Interviewer: How does a binder grip a site made largely of alanines, a proline and a few larger greasy side chains, with little to offer in charge pairing? That is the problem on this antibiotic biosynthesis monooxygenase from Alphaproteobacteria.

The target sequence is: MSYRSLLVFRVHPGQGAEAAAAFLAHGVLTECAAAIPQFVTGEMRRSANDPDKLCVIADWSDPQGWHDWMAHPVRAAQLAALGHFVAEIEHSDVYAAVLR

The starting design, a helical minibinder of 79 residues, is: MLYELWKEASDTGSEAKIREFFKAMFEKYHEEFAKIADKLRKMSDDELRFIASMNYGPAFADEYVKQVKRFLKRLEEEQ

The two are predicted to dock like this:
């Protein structure tokens, strides 16, 4: 069974492209994959309607992996380096499949 | 575990439960936090508060600062 997390956040006005490039260059998803055995895959996207809104979509083999990631020191270090971009978290949760 | 401790602390706003959550977190990830200790030492209190607000919620910010400093001090004493 797979689980999917969704993180939606806003960056400071006008910083959408810069933030996306910085997150990519840092390798945030690669580091997550290395740290958390239950991480399966992930991607980051920018909103087509709001250039300063981004989302991260990830798949997990167990929701405990997502909870472990929220508390993980690797994530803390990522936010130390990149958190200055983030103005607001609009959504953060992990979901079980309901329909296929 | 950590999720259940976080949820209780978040739902109640209890300072004691927030402290309990962080103690469990630093115990579970002791070695991993030790690997990033130099990065944590460079962070201001405001930067630490921001991390905690983003990861756990605003009510966790002040205690995270205290727990990071406690962790770093213990690590120095182990050397």
């Amino acid at each position: 069974m797979s689980y999917r997390s969704l993180l939606v956040f806003r960056v400071h006005p006008g910083q959408g492209a810069e933030a996306a490039a910085a997150f990519l260059a840092h390798g945030v998803l690669t580091e997550c994959a290395a740290a958390i055995p239950q991480f399966v895959t992930g991607e980051m996207r920018r909103s087509a309607n709001d250039p300063d809104k981004l989302c991260v979509i990830a798949d997990w083999s167990d929701p405990q992996g997502w909870h472990d990631w929220m508390a993980h020191p690797v994530r803390a270090a990522q936010l130390a380096a990149l958190g200055h971009f983030v103005a607001e978290i609009e959504h953060s949760d992990v979901y079980a499949a309901v329909l296929r | 575990m950590l999720y259940e401790l976080w949820k209780e602390a978040s739902d109640t706003g209890s300072e004691a439960k927030i402290r309990e959550f962080f103690k469990a977190m630093f115990e579970k990830y002791h070695e991993e936090f030790a690997k990033i200790a130099d990065k944590l030492r460079k962070m201001s209190d405001d930067e630490l508060r921001f991390i905690a607000s983003m990861n756990y919620g605003p009510a966790f910010a002040d205690e995270y600062v205290k727990q990071v400093k406690r962790f770093l001090k213990r690590l120095e004493e182990e050397q």

Designer: The structures and outcomes here all come from computational prediction of the interface, and none is measured. The binder's second helix lies along the target stretch from Asp68 to Ala77, and its third reaches target Arg75, Leu79, Val86 and Ile89. Each mutant is compared with the parent, meaning the best design so far.

Interviewer: What happens with F33L, in the binder's second helix?

Designer: It is predicted to be severely damaging. Phe33 rests against target Pro73, and with leucine no reliable complex emerges. Aromatic faces pair well with proline rings, so leucine may be greasy enough but the wrong shape.

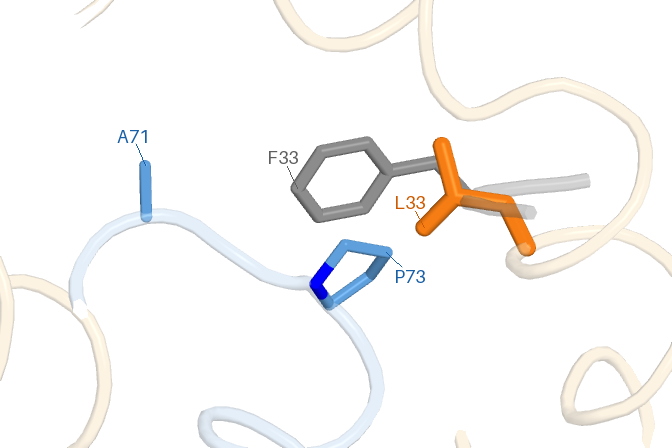
F33L beside target Ala71 and Pro73, with the old side chain gray, the new one orange and target residues blue. Here and below, any dashes link polar atoms that lie close in one sampled model; only those that persist from model to model count as bonds in the text.

Interviewer: And M25K+Y29K+F33I+F50Y?

Designer: That mutant comes out far behind in the prediction, with no trustworthy placement. In the parent, Met25, Tyr29 and Phe33 cover target Ala71 through Pro73, while Phe50 meets target Val86. Lysines plausibly suit that mostly nonpolar surface poorly, but the blame cannot be divided.

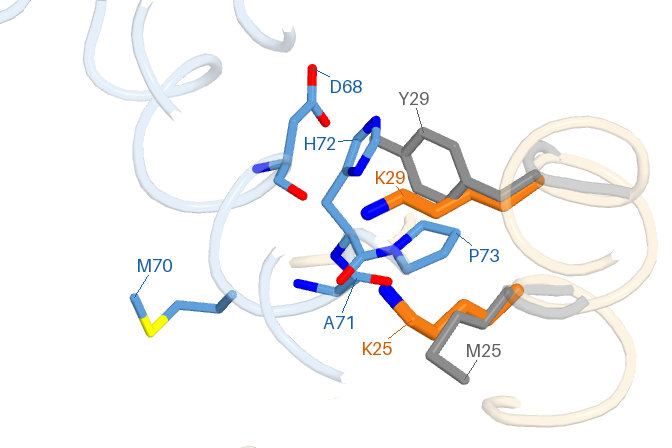
Y29K and M25K, overlaid on the parent's pose, near target Asp68, Ala71, His72 and Pro73.

Interviewer: What about K28L, also in the second helix?

Designer: It is predicted to be tolerated, with essentially no change. Lys28 forms a salt bridge with target Asp68, whereas leucine makes no lasting contact. Water competes for exposed charges, which may be why the pair seems dispensable. The parent keeps its lysine.

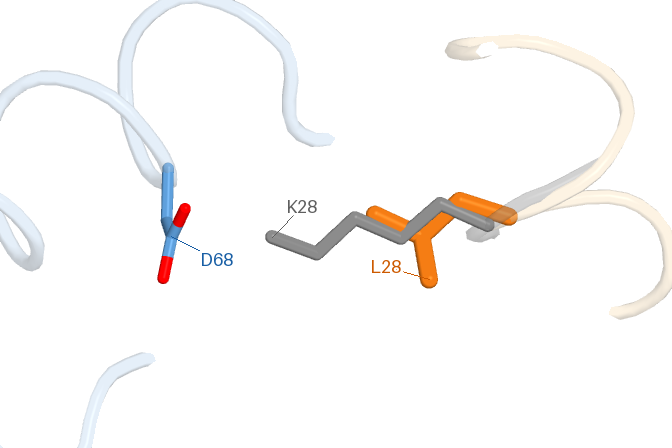
K28L with target Asp68.

Interviewer: How does L2Y+M25K+E32D+M43L fare?

Designer: Predicted binding is sharply reduced, and the binder's position becomes uncertain. Leu2 only grazes target Ala71, but Met25 leans on it, Glu32 lies against target Pro73, and the loop residue Met43 meets target Ala80. Aspartate's shorter reach or lysine's charge could each contribute.

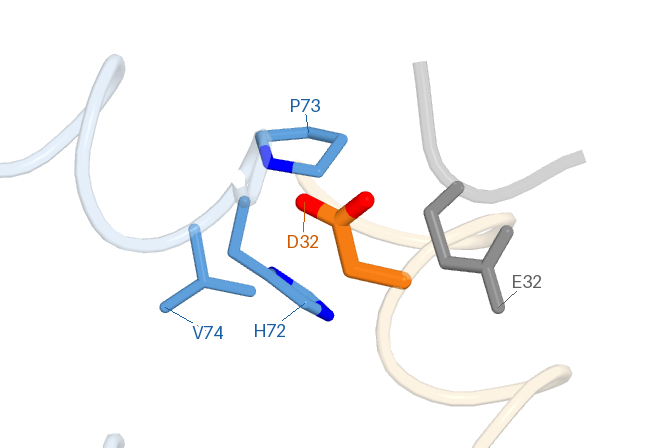
E32D near target His72, Pro73 and Val74.

Interviewer: What does I36M do?

Designer: It comes out behind in the prediction. Ile36, in the second helix, contacts target Pro73 and Ala77, and the methionine version has no dependable pose. A compact, branched side chain may fit here better than a long, flexible one.

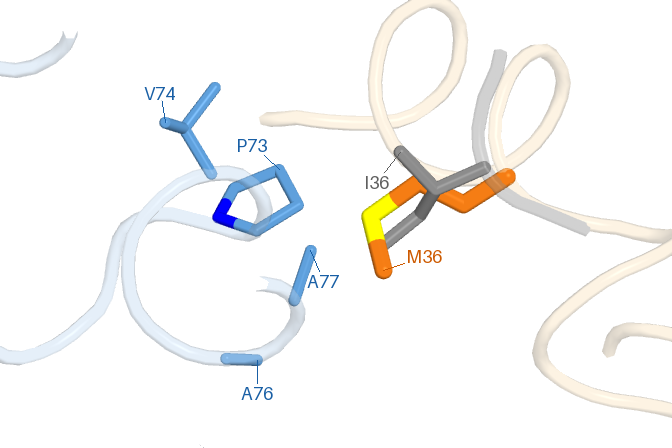
I36M among target Pro73, Val74, Ala76 and Ala77.

Interviewer: And Y29E?

Designer: Predicted binding is greatly reduced. Tyr29 spreads from the second helix across target Ala71, His72 and Pro73, while glutamate leaves the complex unresolved. It probably hurts both to lose the broad ring and to bring a charge against that patch.

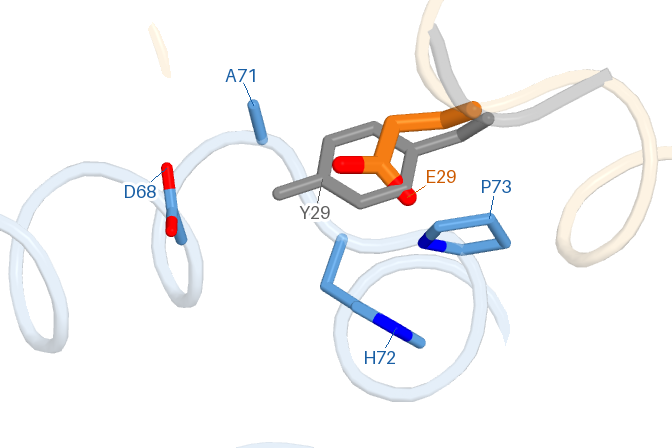
Y29E, overlaid on the parent's pose, with target Asp68, Ala71, His72 and Pro73.

Interviewer: Where does Y3N+F33L+F50L+M54F land?

Designer: Far behind in the prediction, without a credible docking. Tyr3 normally meets target His67, Phe50 meets target Val86, and Met54 reaches target Leu79, Val86 and Ile89. Since F33L is damaging alone, this says little about the accompanying mutations.

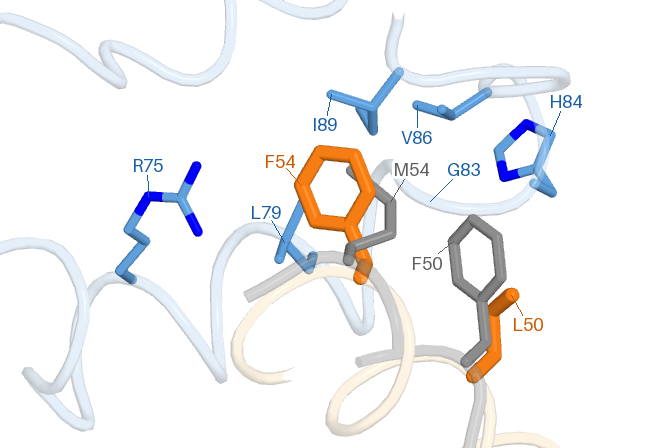
M54F and F50L near target Arg75, Leu79, Val86 and Ile89.

Interviewer: What about L40F, in the second helix?

Designer: It is predicted to be strongly advantageous and becomes the parent. Leu40 has no stable contact with the target, whereas phenylalanine reaches Pro73 and Ala76. The larger ring seems to fill space above small target side chains. Meanwhile, binder Phe50 trades target Val86 for Leu79, and binder Ile36 lets go of target Ala77.

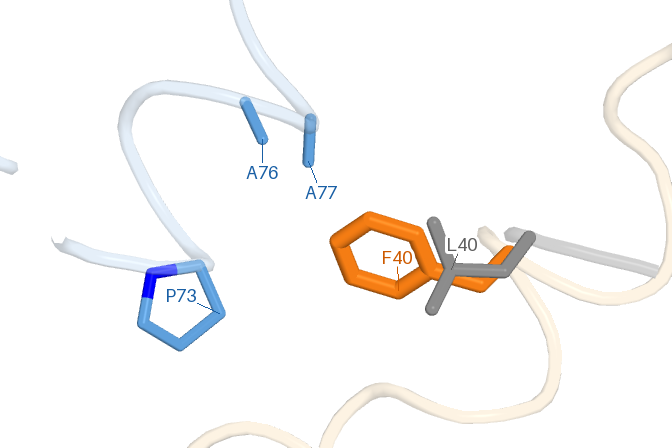
L40F with target Pro73, Ala76 and Ala77.

Interviewer: From that parent, what comes of Y29V+F50Q+I51L+N55F?

Designer: Predicted binding is heavily reduced, and no convincing arrangement appears. Tyr29 now also hydrogen bonds to the backbone of target Asp68, and Asn55 to target Arg75. Neither replacement side chain can do that. Glutamine also puts a polar group where Phe50 covers target Leu79 and Gly83, and leucine reshapes Ile51's fit against target Ala76, Leu79 and Ala80. Any of these could matter.

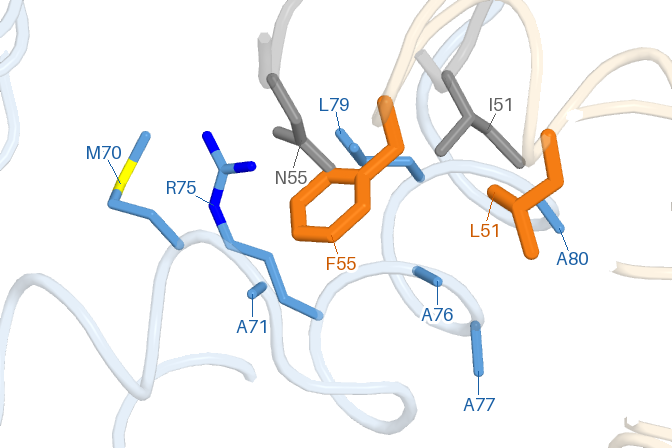
N55F and I51L near target Met70, Arg75, Ala76, Leu79 and Ala80.

Interviewer: And F40Y+E47S+I51M+Y64F?

Designer: The set is predicted to be very damaging, leaving the binding mode undetermined. Binder Glu47 and Tyr64 merely brush target Ala80 and Ala76, respectively. That casts suspicion on the hydroxyl added to Phe40 or the flexible replacement for Ile51, both in nonpolar surroundings, though neither is isolated.

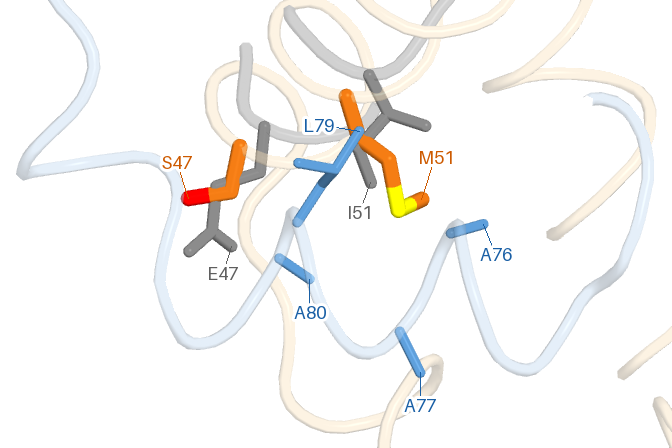
I51M and E47S near target Ala76, Ala77, Leu79 and Ala80.

Interviewer: How about Y29V+F33V+K39H+E47D?

Designer: It comes out a long way behind in the prediction, with no reliable pose. Binder Lys39 and Glu47 hardly reach target Ala77 and Ala80. The likelier cause is that both rings beside target Pro73 shrink to valine, which is short and also a weak helix former.

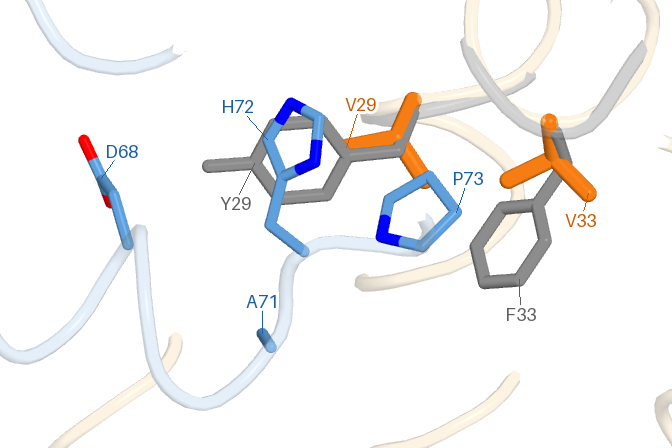
Y29V and F33V, overlaid on the parent's pose, near target Asp68, Ala71, His72 and Pro73.

Interviewer: What does R74E do, in the binder's fourth helix?

Designer: Predicted binding is much reduced, although neither side chain holds a contact with the target. Binder Phe40 loses target Pro73 and Ala76, and binder Phe50 loses target Leu79. Binder Ile36 and Lys39 gain target Ala77, and Met54 gains target Val86, evidently without compensating. The charge reversal may shift the binder's helices, but the contacts do not show how.

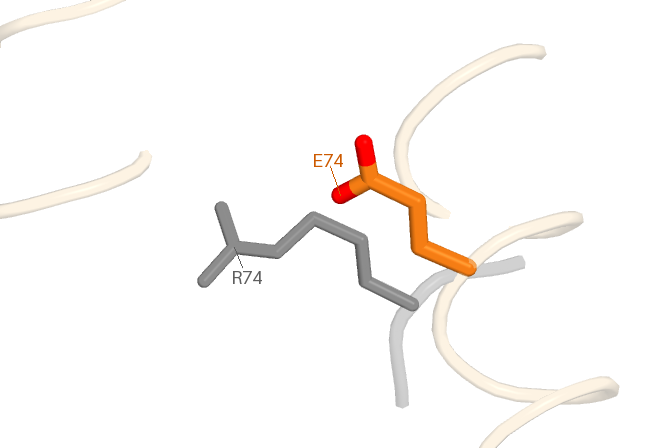
R74E, with no target residue close enough to be drawn.

Interviewer: And Y3R+E32Y+K39R+F40M?

Designer: It is predicted to be highly damaging, and the binder cannot be placed with confidence. The rings of Tyr3, against target His67, and Phe40, against target Pro73 and Ala76, both disappear. A bulky tyrosine also replaces Glu32 beside target His72 and Pro73. Given what Phe40 brings, its loss is a reasonable but unproven suspect.

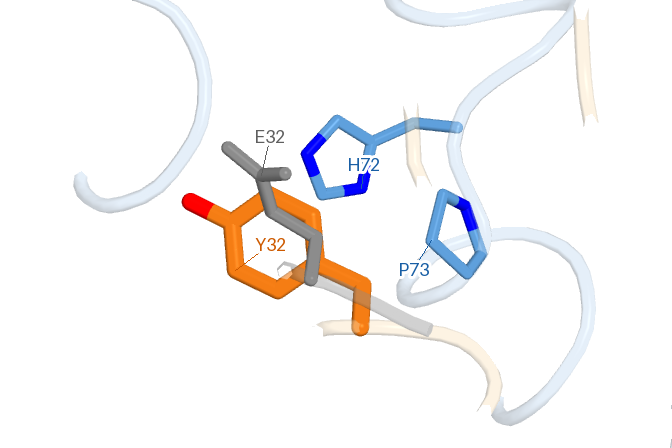
E32Y beside target His72 and Pro73.

Interviewer: What happens with M1I+Y29H+E47K+F50M?

Designer: This mutant falls far behind in the prediction, lacking a well-defined complex. In the parent, Met1 touches target Gln64, and Phe50 covers target Leu79 and Gly83. Histidine keeps a ring at binder position 29, but a smaller, more polar one that may not reach the target's Asp68 backbone. With the other changes present, that remains a guess.

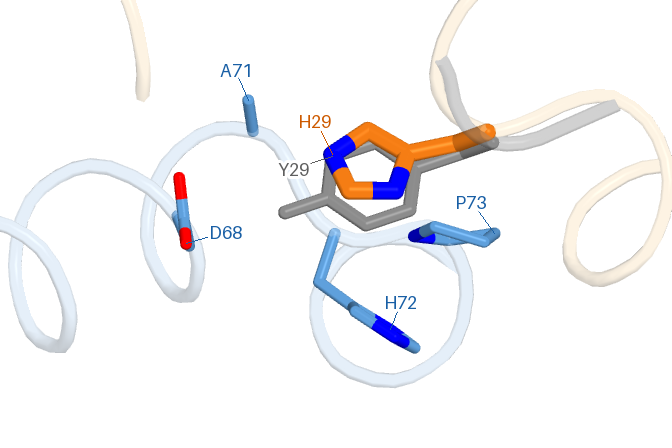
Y29H near target Asp68, Ala71, His72 and Pro73.

Interviewer: How does M25Q+F33W+M54F+R70K do?

Designer: Predicted binding is improved, and all these mutations pass into the parent. Trp33 keeps target Pro73 and adds Ala76. Phe54 retains target Leu79 and Ile89 while adding Leu7 and Val86. Gln25 still meets target Ala71, and binder position 70 stays out of the interface. The larger rings plausibly cover more nonpolar surface, though no single mutation can take the credit.

Elsewhere, binder Trp6 gains target His67, Phe50 regains target Val86, and Asn55 hydrogen bonds to the backbone of target Met70. In exchange, binder Tyr29 loses its backbone hydrogen bond, Glu32 leaves target His72, and Phe40 leaves target Pro73.

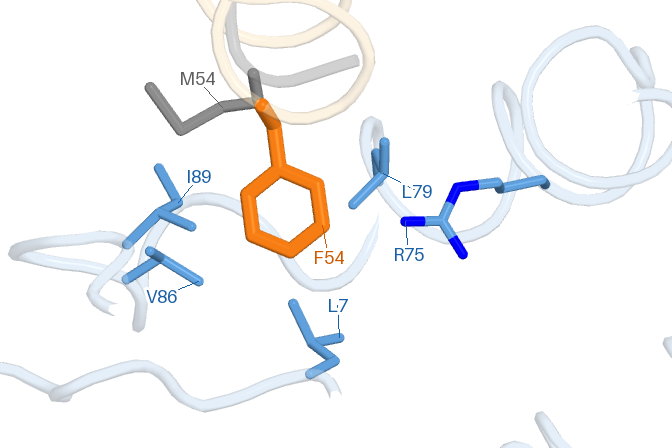
M54F among target Leu7, Arg75, Leu79, Val86 and Ile89.

Interviewer: What about V68L, in the binder's fourth helix?

Designer: It comes out ahead in the prediction and is carried forward. Neither valine nor leucine engages the target, yet binder Phe40 gains target Ala77 and Ala80. Leucine favors helices more than valine does and may settle the binder's core, so the benefit looks indirect.

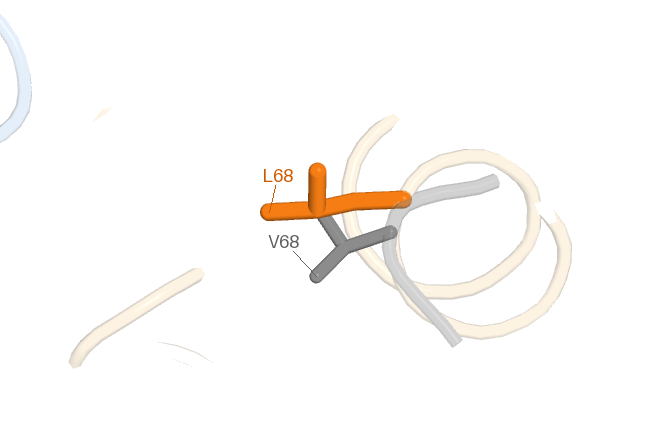
V68L, with no target residue near enough to show.

Interviewer: And Y29M?

Designer: Predicted binding is greatly reduced, so tyrosine stays. Methionine still touches target Ala71, His72 and Pro73 and even adds Asp68, while binder Tyr56 gains target Ala71. However, binder Trp33 loses target Ala76, Phe40 loses target Ala80, and Phe50 loses target Leu79. Tyrosine's broad, rigid ring may help seat the whole binder in a way a flexible chain cannot.

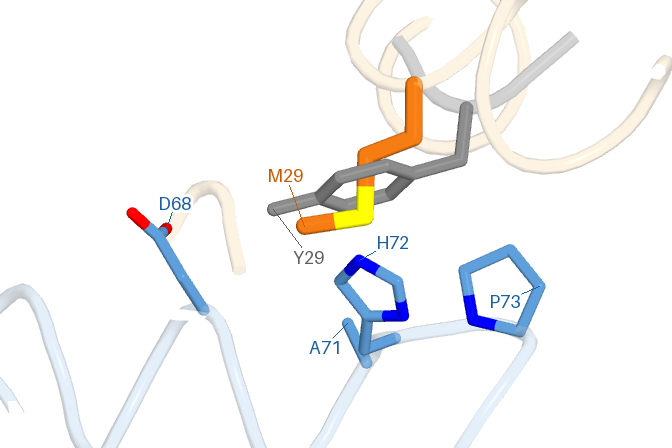
Y29M with target Asp68, Ala71, His72 and Pro73.

Interviewer: Which design is best overall?

Designer: The one carrying M25Q+F33W+L40F+M54F+V68L+R70K. It comes out far ahead of the start in the prediction, with a confidently modelled interface.

Its sequence is: MLYELWKEASDTGSEAKIREFFKAQFEKYHEEWAKIADKFRKMSDDELRFIASFNYGPAFADEYVKQLKKFLKRLEEEQ

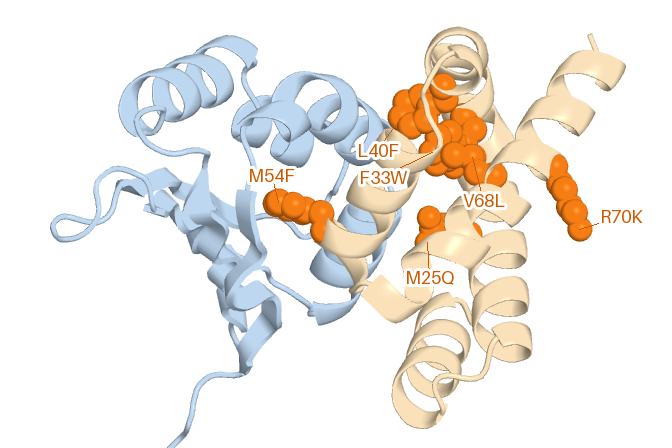
The final complex, with the target pale blue, the binder pale orange and side chains that differ from the start as orange spheres.

Interviewer: So what does this target want from a binder?

Designer: The predictions favor broad aromatic side chains over its low, nonpolar surface. On the binder's second helix, that means tyrosine at 29 across target Ala71 to Pro73, phenylalanine or tryptophan at 33 against Pro73, and phenylalanine at 40 over Ala76, Ala77 and Ala80. Branched isoleucine is preferred to methionine at 36.

On the third helix, the best model uses Phe50, Ile51 and Phe54 around target Leu79, with the rings extending to Val86. Binder Asn55 and Tyr56 supply hydrogen bonds to the target backbone around Met70, and Asn55 also to Arg75. The evidence for these individual choices is weaker, since none is tested alone.

The salt bridge from binder Lys28 appears optional, whereas supporting positions matter: the predictions favor leucine at binder position 68 and arginine over glutamate at 74. Above all, they argue against swapping the rings beside target Pro73 for smaller, flexible or charged side chains.